The target is a response regulatory domain-containing protein from Cytophagales.

Target sequence: MKILYIEDNNINRLVFETLLSPKAEVACAETGPIGLDLAMKECYEIVVIDLNLNDPEMDGFDVIRTLKDDKYDLRCSSKLYALTSYVGTEWEEKCLEAGFDGFFNKPLDPNKILENHQLND

Starting antibody Fv, with heavy (HC) and light (LC) chains each numbered sequentially: VH: QVQLVQSGGEVKKPGASVKVSCKASGYTSTFSPISWVRQAPGQGLEWMGWINEEDGKTKYAQKVQGRVSMTIDTHTSTANMELRSLRSDDTAVYYCAKRLSYLDVTSENPGEYVWGQGTTVTVSS VL: DVVMTQSPLSLPVTLGQPASISCRSSQSASGYYGKSSFSWFQQRPGQSPRRLIYKISNRLSGVPDRFSGSGSGTDFTLKISRVEAEDVGVYYCMQYSGNTLTFGGGTKVEIK

Here is the predicted structure of the unmutated complex.
């Protein structure tokens, strides 16, 4: 199983990769554009997108909008998750409206990603 | 609607410092950084830097690197830009600006910006 | 650093006639979605700027359809199909690259 993590913070990318690599094939993208390019080239069953990417021109909602654009050719049917420090049902509803399949709160528990995907080992 | 309200104009001497403040008059999400942009008289727009509202991370334009500091006061939701060692060519209108996120708008208009009214800083002897 | 060169610097236009503004970047907007980093801003006299076009060719809400953007690589164009009096102002291209924003020098559109 392949997971793509779009996250601007290098420590967060390292932690995610370290915790998940024994259990899944992990790719990380430092920016939204890099993440979008990776999703074009390979099949990722799971994509986790930090909503705050420290980018004045692209946040996580811009990423999901691009992934959902008819012109964008995903390699497979990916599960798309938002990652945020925000809490509350209004937040989750906005994520679902934007096309996310769900969301996780920071700090991220990598095992929750695998359990939520409902994979049999 | 959301407006960015800036502090009033200032007159400074060369070598002094100036601090310009910028406060949102309503709710905006924190997913997009706040940018500072200046415009000298009769000149174009010049980006100075941005600051991330969530973690305080900054990026400064090379031309002002070393002389500029940007901060966020989370209690007042106020962004501040300080420019030190002022020169006459720092005379400009200083704007704060922020791109609105999906949460901040009711439509599929992801590139909309909100701008402050501008703050005139005059550096003269 | 990225350098954005606009031409012309001044563009007097007769009402109802087309206008065309060019912007050249010293650096490609690079990557598969590099064009998402390129936009056009309008500054009317005495006002703060506003964005007209994002991702090269997408109009923001409330921007008249007489405005269109095009281009690729390092060369971009803003066109106004029929200039109206309210279109007077200075137009700026902008590119985001390398965690920095860069504006062009501006093109002043005037009615002659």
């Amino acid at each position: 199983m392949k997971i793509l993590y779009i996250e601007d913070n290098n420590i967060n990318r390292l932690v995610f990769e370290t915790l998940l690599s024994p259990k899944a094939e992990v790719a990380c993208a430092e920016t939204g554009p890099i993440g979008l390019d990776l999703a074009m080239k390979e099949c990722y069953e799971i994509v986790v997108i930090d909503l705050n990417l420290n980018d004045p021109e692209m946040d996580g909602f811009d990423v999901i909008r691009t992934l959902k654009d008819d012109k964008y050719d995903l390699r497979c049917s990916s599960k798309l998750y938002a990652l945020t420090s925000y809490v509350g049902t209004e937040w989750e509803e906005k994520c679902l409206e934007a096309g996310f399949d769900g969301f996780f709160n920071k700090p991220l528990d990598p095992n929750k990603i695998l359990e939520n995907h409902q994979l049999n080992d | 609607q959301v407006q960015l309200v800036q502090s009033g104009g200032e007159v400074k001497k060369p070598g002094a410092s100036v601090k310009v403040s910028c406060k949102a008059s309503g709710y905006t999400s924190t997913f997009s950084p706040i940018s500072w942009v200046r415009q000298a008289p009769g000149q174009g727009l010049e980006w100075m830097g941005w600051i991330n509202e969530e973690d305080g991370k900054t990026k400064y334009a090379q031309k002002v690197q070393g002389r500029v500091s940007m901060t966020i006061d989370t209690h007042t939701s106020t962004a501040n830009m300080e420019l030190r060692s002022l020169r006459s060519d720092d005379t400009a209108v200083y704007y704060c600006a922020k791109r609105l996120s999906y949460l901040d708008v009711t439509s599929e208009n992801p590139g909309e910006y909100v701008w402050g009214q501008g703050t005139t800083v005059t550096v003269s002897s | 650093d990225v350098v954005m060169t606009q031409s012309p610097l001044s563009l007097p236009v007769t009402l109802g006639q087309p206008a065309s503004i060019s912007c050249r970047s010293s650096q490609s907007a690079s990557g598969y979605y590099g064009k998402s980093s390129f936009s056009w801003f309008q500054q009317r006299p005495g006002q703060s700027p506003r964005r007209l076009i994002y991702k090269i060719s997408n109009r923001l809400s409330g921007v008249p359809d007489r405005f269109s953007g095009s281009g690729s690589g390092t060369d971009f164009t803003l066109k106004i199909s029929r200039v109206e009096a309210e279109d007077v102002g200075v137009y700026y291209c902008m590119q985001y690259s390398g965690n920095t924003l860069t504006f062009g020098g501006g093109t002043k559109v005037e009615i002659k």

All structures and outcomes here were predicted by computer, and none was measured in a laboratory.

The first step made the substitutions HC P33L/E54K/R99N, one in each heavy-chain CDR. The proline had rested against target D55 and P56, the glutamate had hydrogen-bonded to target N52, and the arginine had formed salt bridges with target D59 and D62. Predicted affinity fell far below that of the starting design, which was retained. No reliable bound structure emerged, but losing a positive charge beside the aspartates was one plausible cause.

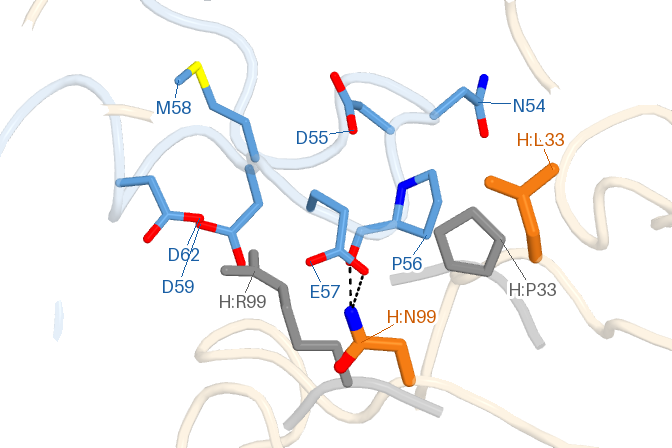
HC R99N and P33L near target P56, D59 and D62, with old side chains gray, new ones orange and target residues blue. These views use one predicted model apiece and draw its polar contacts as dashes; the text counts only contacts that most of the models share.

HC P33L/D55N/S101Y again replaced the proline, together with a CDR-H2 aspartate that had no stable contact and a CDR-H3 serine hydrogen-bonded to target D59. This made for a much worse predicted binder and was discarded. The leucine reached target N54, the asparagine only brushed it, and the tyrosine lay against target D59 without the hydrogen bond. Neighboring HC T30, F31 and N52 lost contacts, suggesting that the larger side chains disturbed the fit.

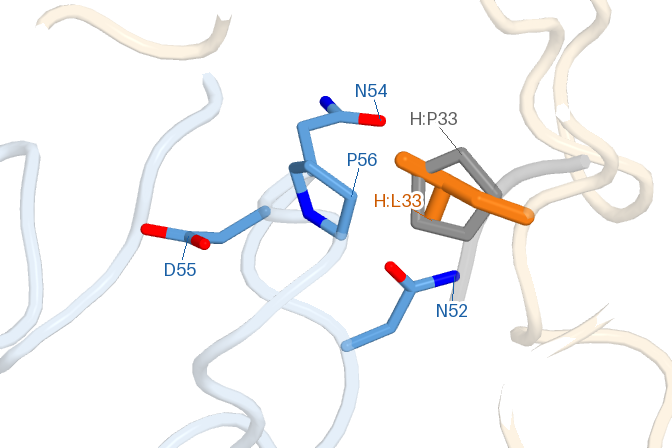
HC P33L beside target N54, D55 and P56.

HC P110L with LC Y33F altered a CDR-H3 proline lying against target R65 and a CDR-L1 tyrosine touching target L36 and Y72. The pair enhanced predicted affinity and became the best design so far. The leucine kept the proline's contact, while the phenylalanine added target P33, D37, M40 and T66. Removing the hydroxyl may have let the ring settle into this partly hydrophobic, largely helical patch, although neither substitution was tested alone.

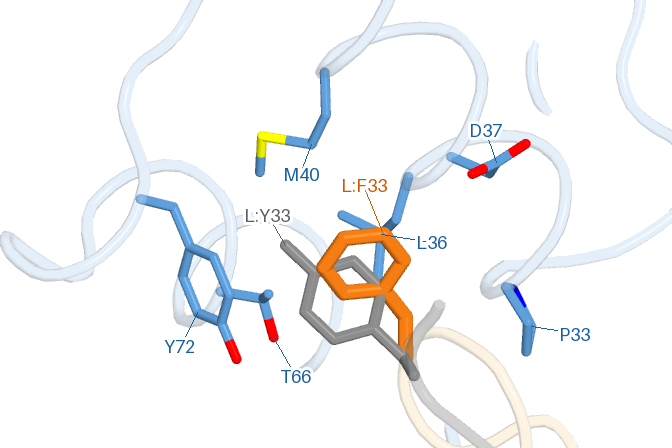
LC Y33F among target P33, L36, D37, M40, T66 and Y72.

The next step combined HC D55E/S101W with LC K35T. The aspartate and the CDR-L1 lysine had only grazed target N54 and P33, respectively, while the serine had bonded to target D59. Modelled binding weakened, and the set was dropped. The glutamate made only marginal contacts and the threonine no lasting ones. The tryptophan traded the hydrogen bond for contact with target F61, apparently crowding its neighbors: HC Y102 lost target F61, and HC L103 lost target W91.

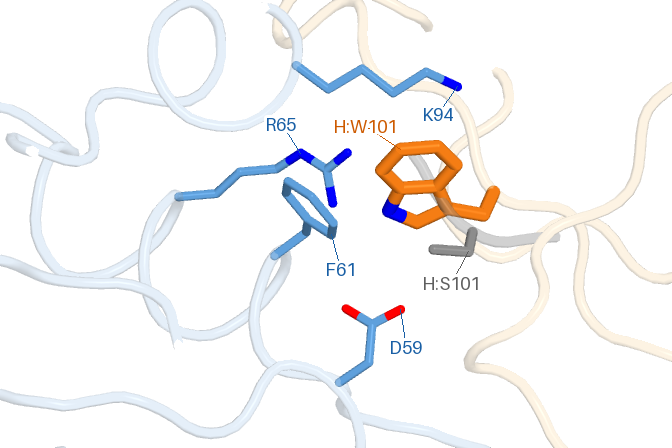
HC S101W near target D59, F61, R65 and K94.

HC E54F/Y102P came with LC S36F. The glutamate had hydrogen-bonded to target N52 and S85, and the CDR-H3 tyrosine had touched target F61, K94 and A98 and bonded to E97. The CDR-L1 serine had no regular partner. Predicted affinity improved on the best design so far, and all three were carried forward. HC F54 lay against target N52 and Y86, HC P102 against target F61, D62 and R65, and LC F36 against target M58. New nonpolar contact, perhaps with a stiffer CDR-H3, may have outweighed the lost hydrogen bonds.

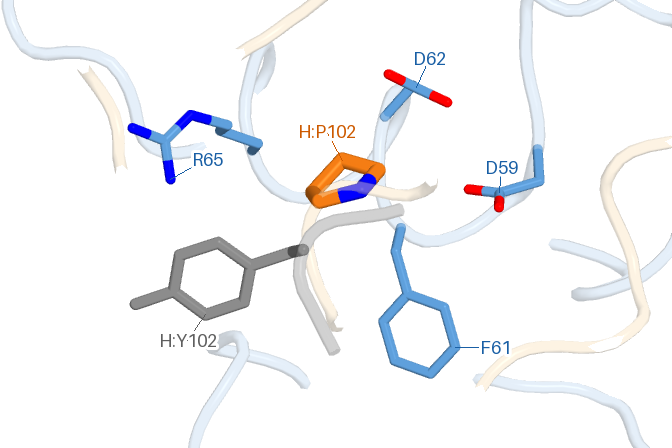
HC Y102P near target F61, D62 and R65, with the earlier binder superimposed on the new pose.

HC T30L/F31M/S101H replaced the serine again, along with two CDR-H1 residues: a threonine hydrogen-bonded to target Y86 and a phenylalanine nestled among target L51, N52, D59, F61 and Y86. The result was a worse predicted binder and was set aside. The leucine lost contact, and the methionine gained target W91 but gave up L51, N52 and D59. The histidine preserved the bond to target D59, so the decline probably reflected either its bulk or the CDR-H1 losses.

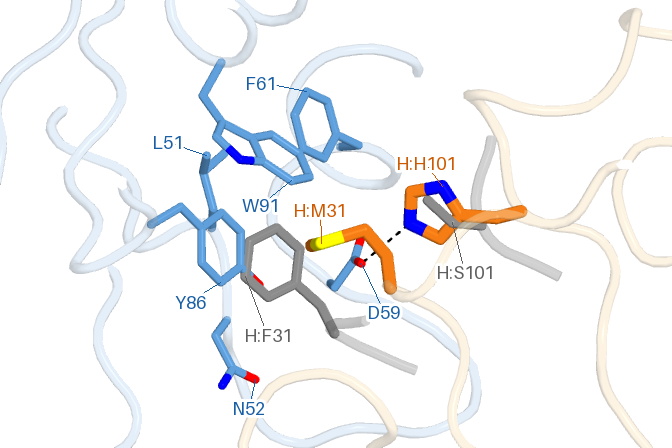
HC F31M and S101H near target L51, D59, F61 and Y86.

LC F36V/Y96H/N99Y changed the phenylalanine on target M58 and two CDR-L3 residues, a tyrosine against target D55 and E57 and an asparagine skimming target N54 and P56. The substitutions were about neutral for predicted affinity and were not adopted. The valine lost contact, while the histidine hydrogen-bonded to target D55 and the new tyrosine to target E30. These changes may have offset one another, or each mattered little.

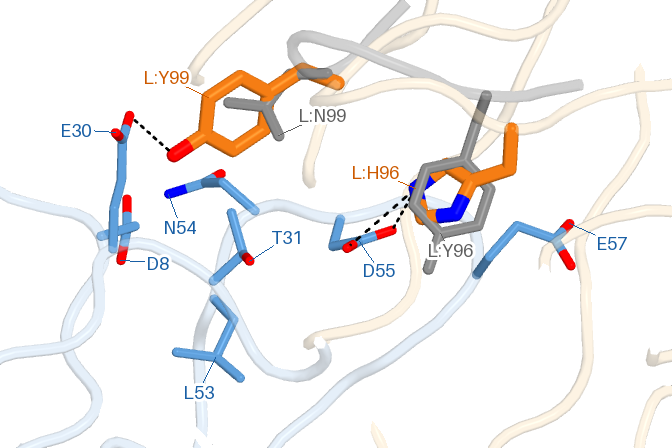
LC Y96H and N99Y near target E30, N54, D55 and E57.

HC F54E/R99K/S107E removed the ring on target N52 and Y86, the arginine paired with target D62, and a CDR-H3 serine at the edge of target R65. Computed binding was essentially unchanged, so the best design so far stood. HC E54 regained its bond to target S85, and HC E107 formed a salt bridge with target R65. The lysine lost the arginine's hydrogen bonds to the target backbone but kept the salt bridge, suggesting that charge was the more important feature.

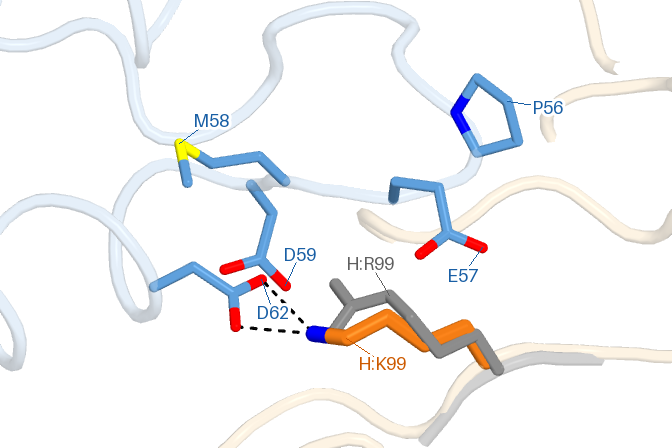
HC R99K beside target P56, E57, D59 and D62.

HC F31W with LC F36Y enlarged the ring among target L51, F61 and Y86 and added a hydroxyl to the one on target M58. Predicted affinity showed no real departure from the best design so far, and neither was kept. The tryptophan added contact with target W91 and hydrogen bonds to target D59 and the L51 backbone, while the tyrosine bonded to target T66. Such bonds may only have repaid the cost of displacing water.

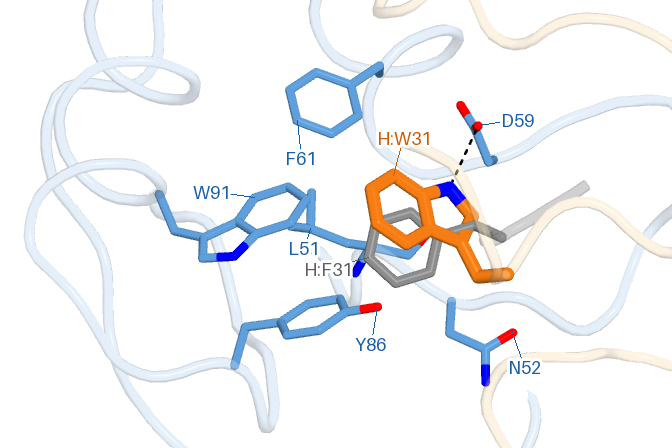
HC F31W among target L51, N52, D59, F61, Y86 and W91.

HC D55H/L103R was combined with LC G31K. The aspartate by then hydrogen-bonded to target N52 and N54, the CDR-H3 leucine lay on target F61 and W91, and the CDR-L1 glycine just reached target D37. This made for a worse predicted binder and was rejected. The histidine lost both bonds, and the lysine remained peripheral. The arginine formed a salt bridge with target E97 but left W91 and approached the positive K94, probably a poor exchange for hydrophobic packing.

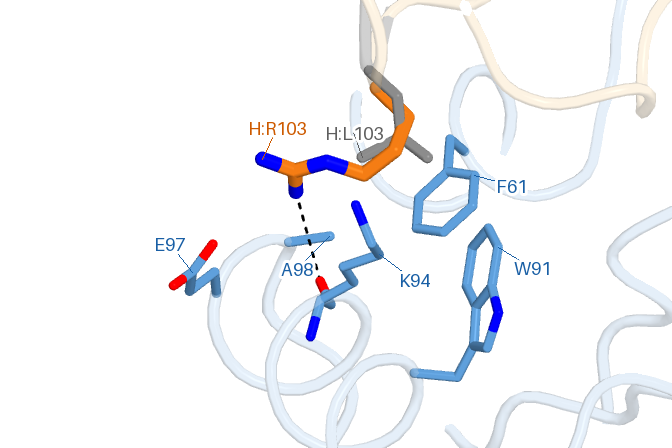
HC L103R near target F61, W91, K94 and E97.

HC F31Y with LC F33L/Y96G altered three rings, which had occupied the target's L51/F61/Y86 site, its L36/M40/Y72 patch and its D55/E57 loop, respectively. The set had little effect on predicted affinity and was not retained. The tyrosine bonded to target T84 but lost D59 and F61, the leucine kept only target P33 and a backbone bond to D37, and the glycine made no stable contact. New contacts from LC Y32 and F36 may have compensated.

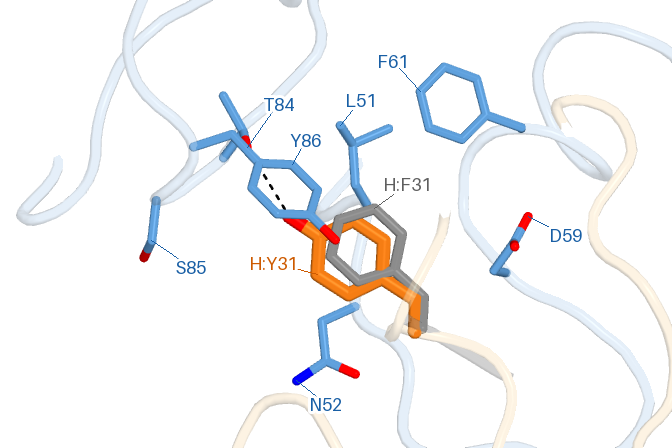
HC F31Y near target L51, N52, T84 and Y86.

HC S29G/F31L with LC F36W replaced a CDR-H1 serine that grazed target D59 and the phenylalanines at target F61 and M58. Modelled binding stayed about level, and the best design so far remained. The glycine lost contact, the leucine kept all the ring's partners except target Y86, and the tryptophan added target D62. An aromatic ring thus seemed dispensable at HC 31.

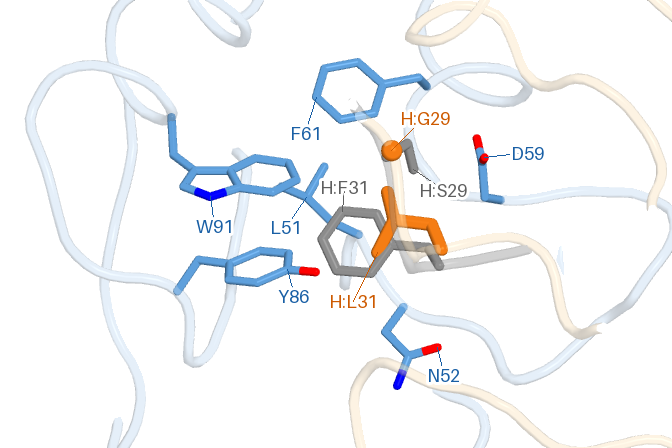
HC F31L and S29G near target L51, N52, D59 and F61.

HC T30P/S32I with LC Y96S changed the threonine bonded to target Y86, a CDR-H1 serine barely reaching target D59, and the tyrosine on target D55 and E57. Predicted affinity rose, giving a new best design so far. The proline packed against target Y86 and W91 and the isoleucine against target M58 and D59, while HC S29 gained a bond to D59. LC S96 only brushed target E57, so a closer CDR-H1 fit was the likelier, though unproven, cause.

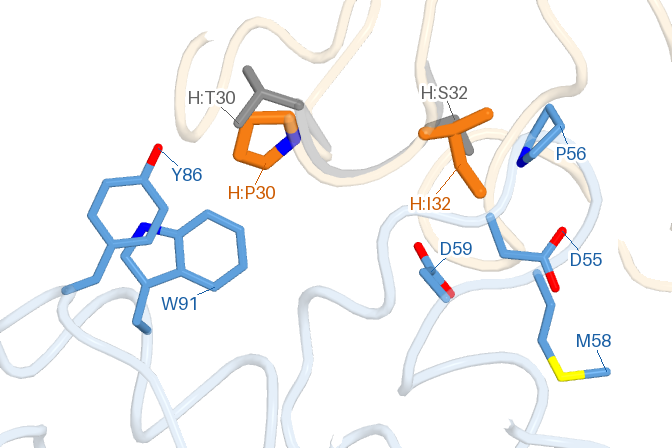
HC S32I and T30P near target M58, D59, Y86 and W91.

HC F54W/L110V altered the phenylalanine on target N52 and Y86 and the leucine on target R65. The pair made for a largely unchanged predicted binder and was not kept. The tryptophan touched only target N52, and the valine still met R65, suggesting that both positions tolerated changes in size.

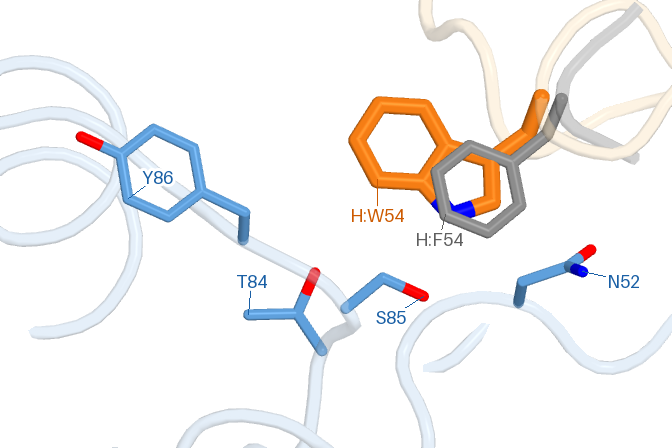
HC F54W near target N52, S85 and Y86.

The best design overall carried HC T30P/S32I/E54F/Y102P/P110L and LC Y33F/S36F/Y96S. It had a confidently modelled interface and was predicted to bind far better than the starting antibody.

Final sequence: VH: QVQLVQSGGEVKKPGASVKVSCKASGYTSPFIPISWVRQAPGQGLEWMGWINEFDGKTKYAQKVQGRVSMTIDTHTSTANMELRSLRSDDTAVYYCAKRLSPLDVTSENLGEYVWGQGTTVTVSS VL: DVVMTQSPLSLPVTLGQPASISCRSSQSASGYFGKFSFSWFQQRPGQSPRRLIYKISNRLSGVPDRFSGSGSGTDFTLKISRVEAEDVGVYYCMQSSGNTLTFGGGTKVEIK

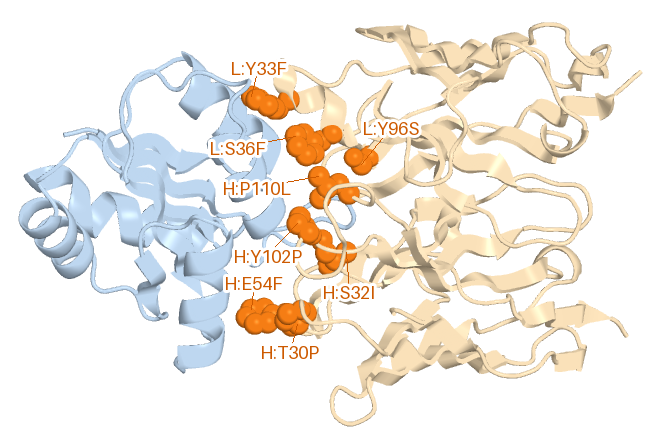
The whole final complex, with the target pale blue, the binder pale orange and side chains that differ from the start as orange spheres.

For this target, the predictions favored nonpolar packing around a few polar anchors, though substitutions were always tested in groups. HC P30, F31, P102 and L103 covered target F61, Y86 and W91, HC I32 and LC F36 met target M58, and LC F33 covered the patch around target L36 and Y72. The acidic stretch from target E57 to D62 suited a positive residue at HC 99, the arginine at LC 51 and a small hydrogen-bonding residue at HC 101. HC 31, 54 and 110 and LC 36 and 96 accepted several side chains, and extra hydrogen bonds did not reliably help. The changes to avoid, each seen only in combinations predicted to bind more weakly, were leucine for HC P33, replacement of HC D55, loss of charge at HC 99, bulky rings at HC 101 and arginine for HC L103.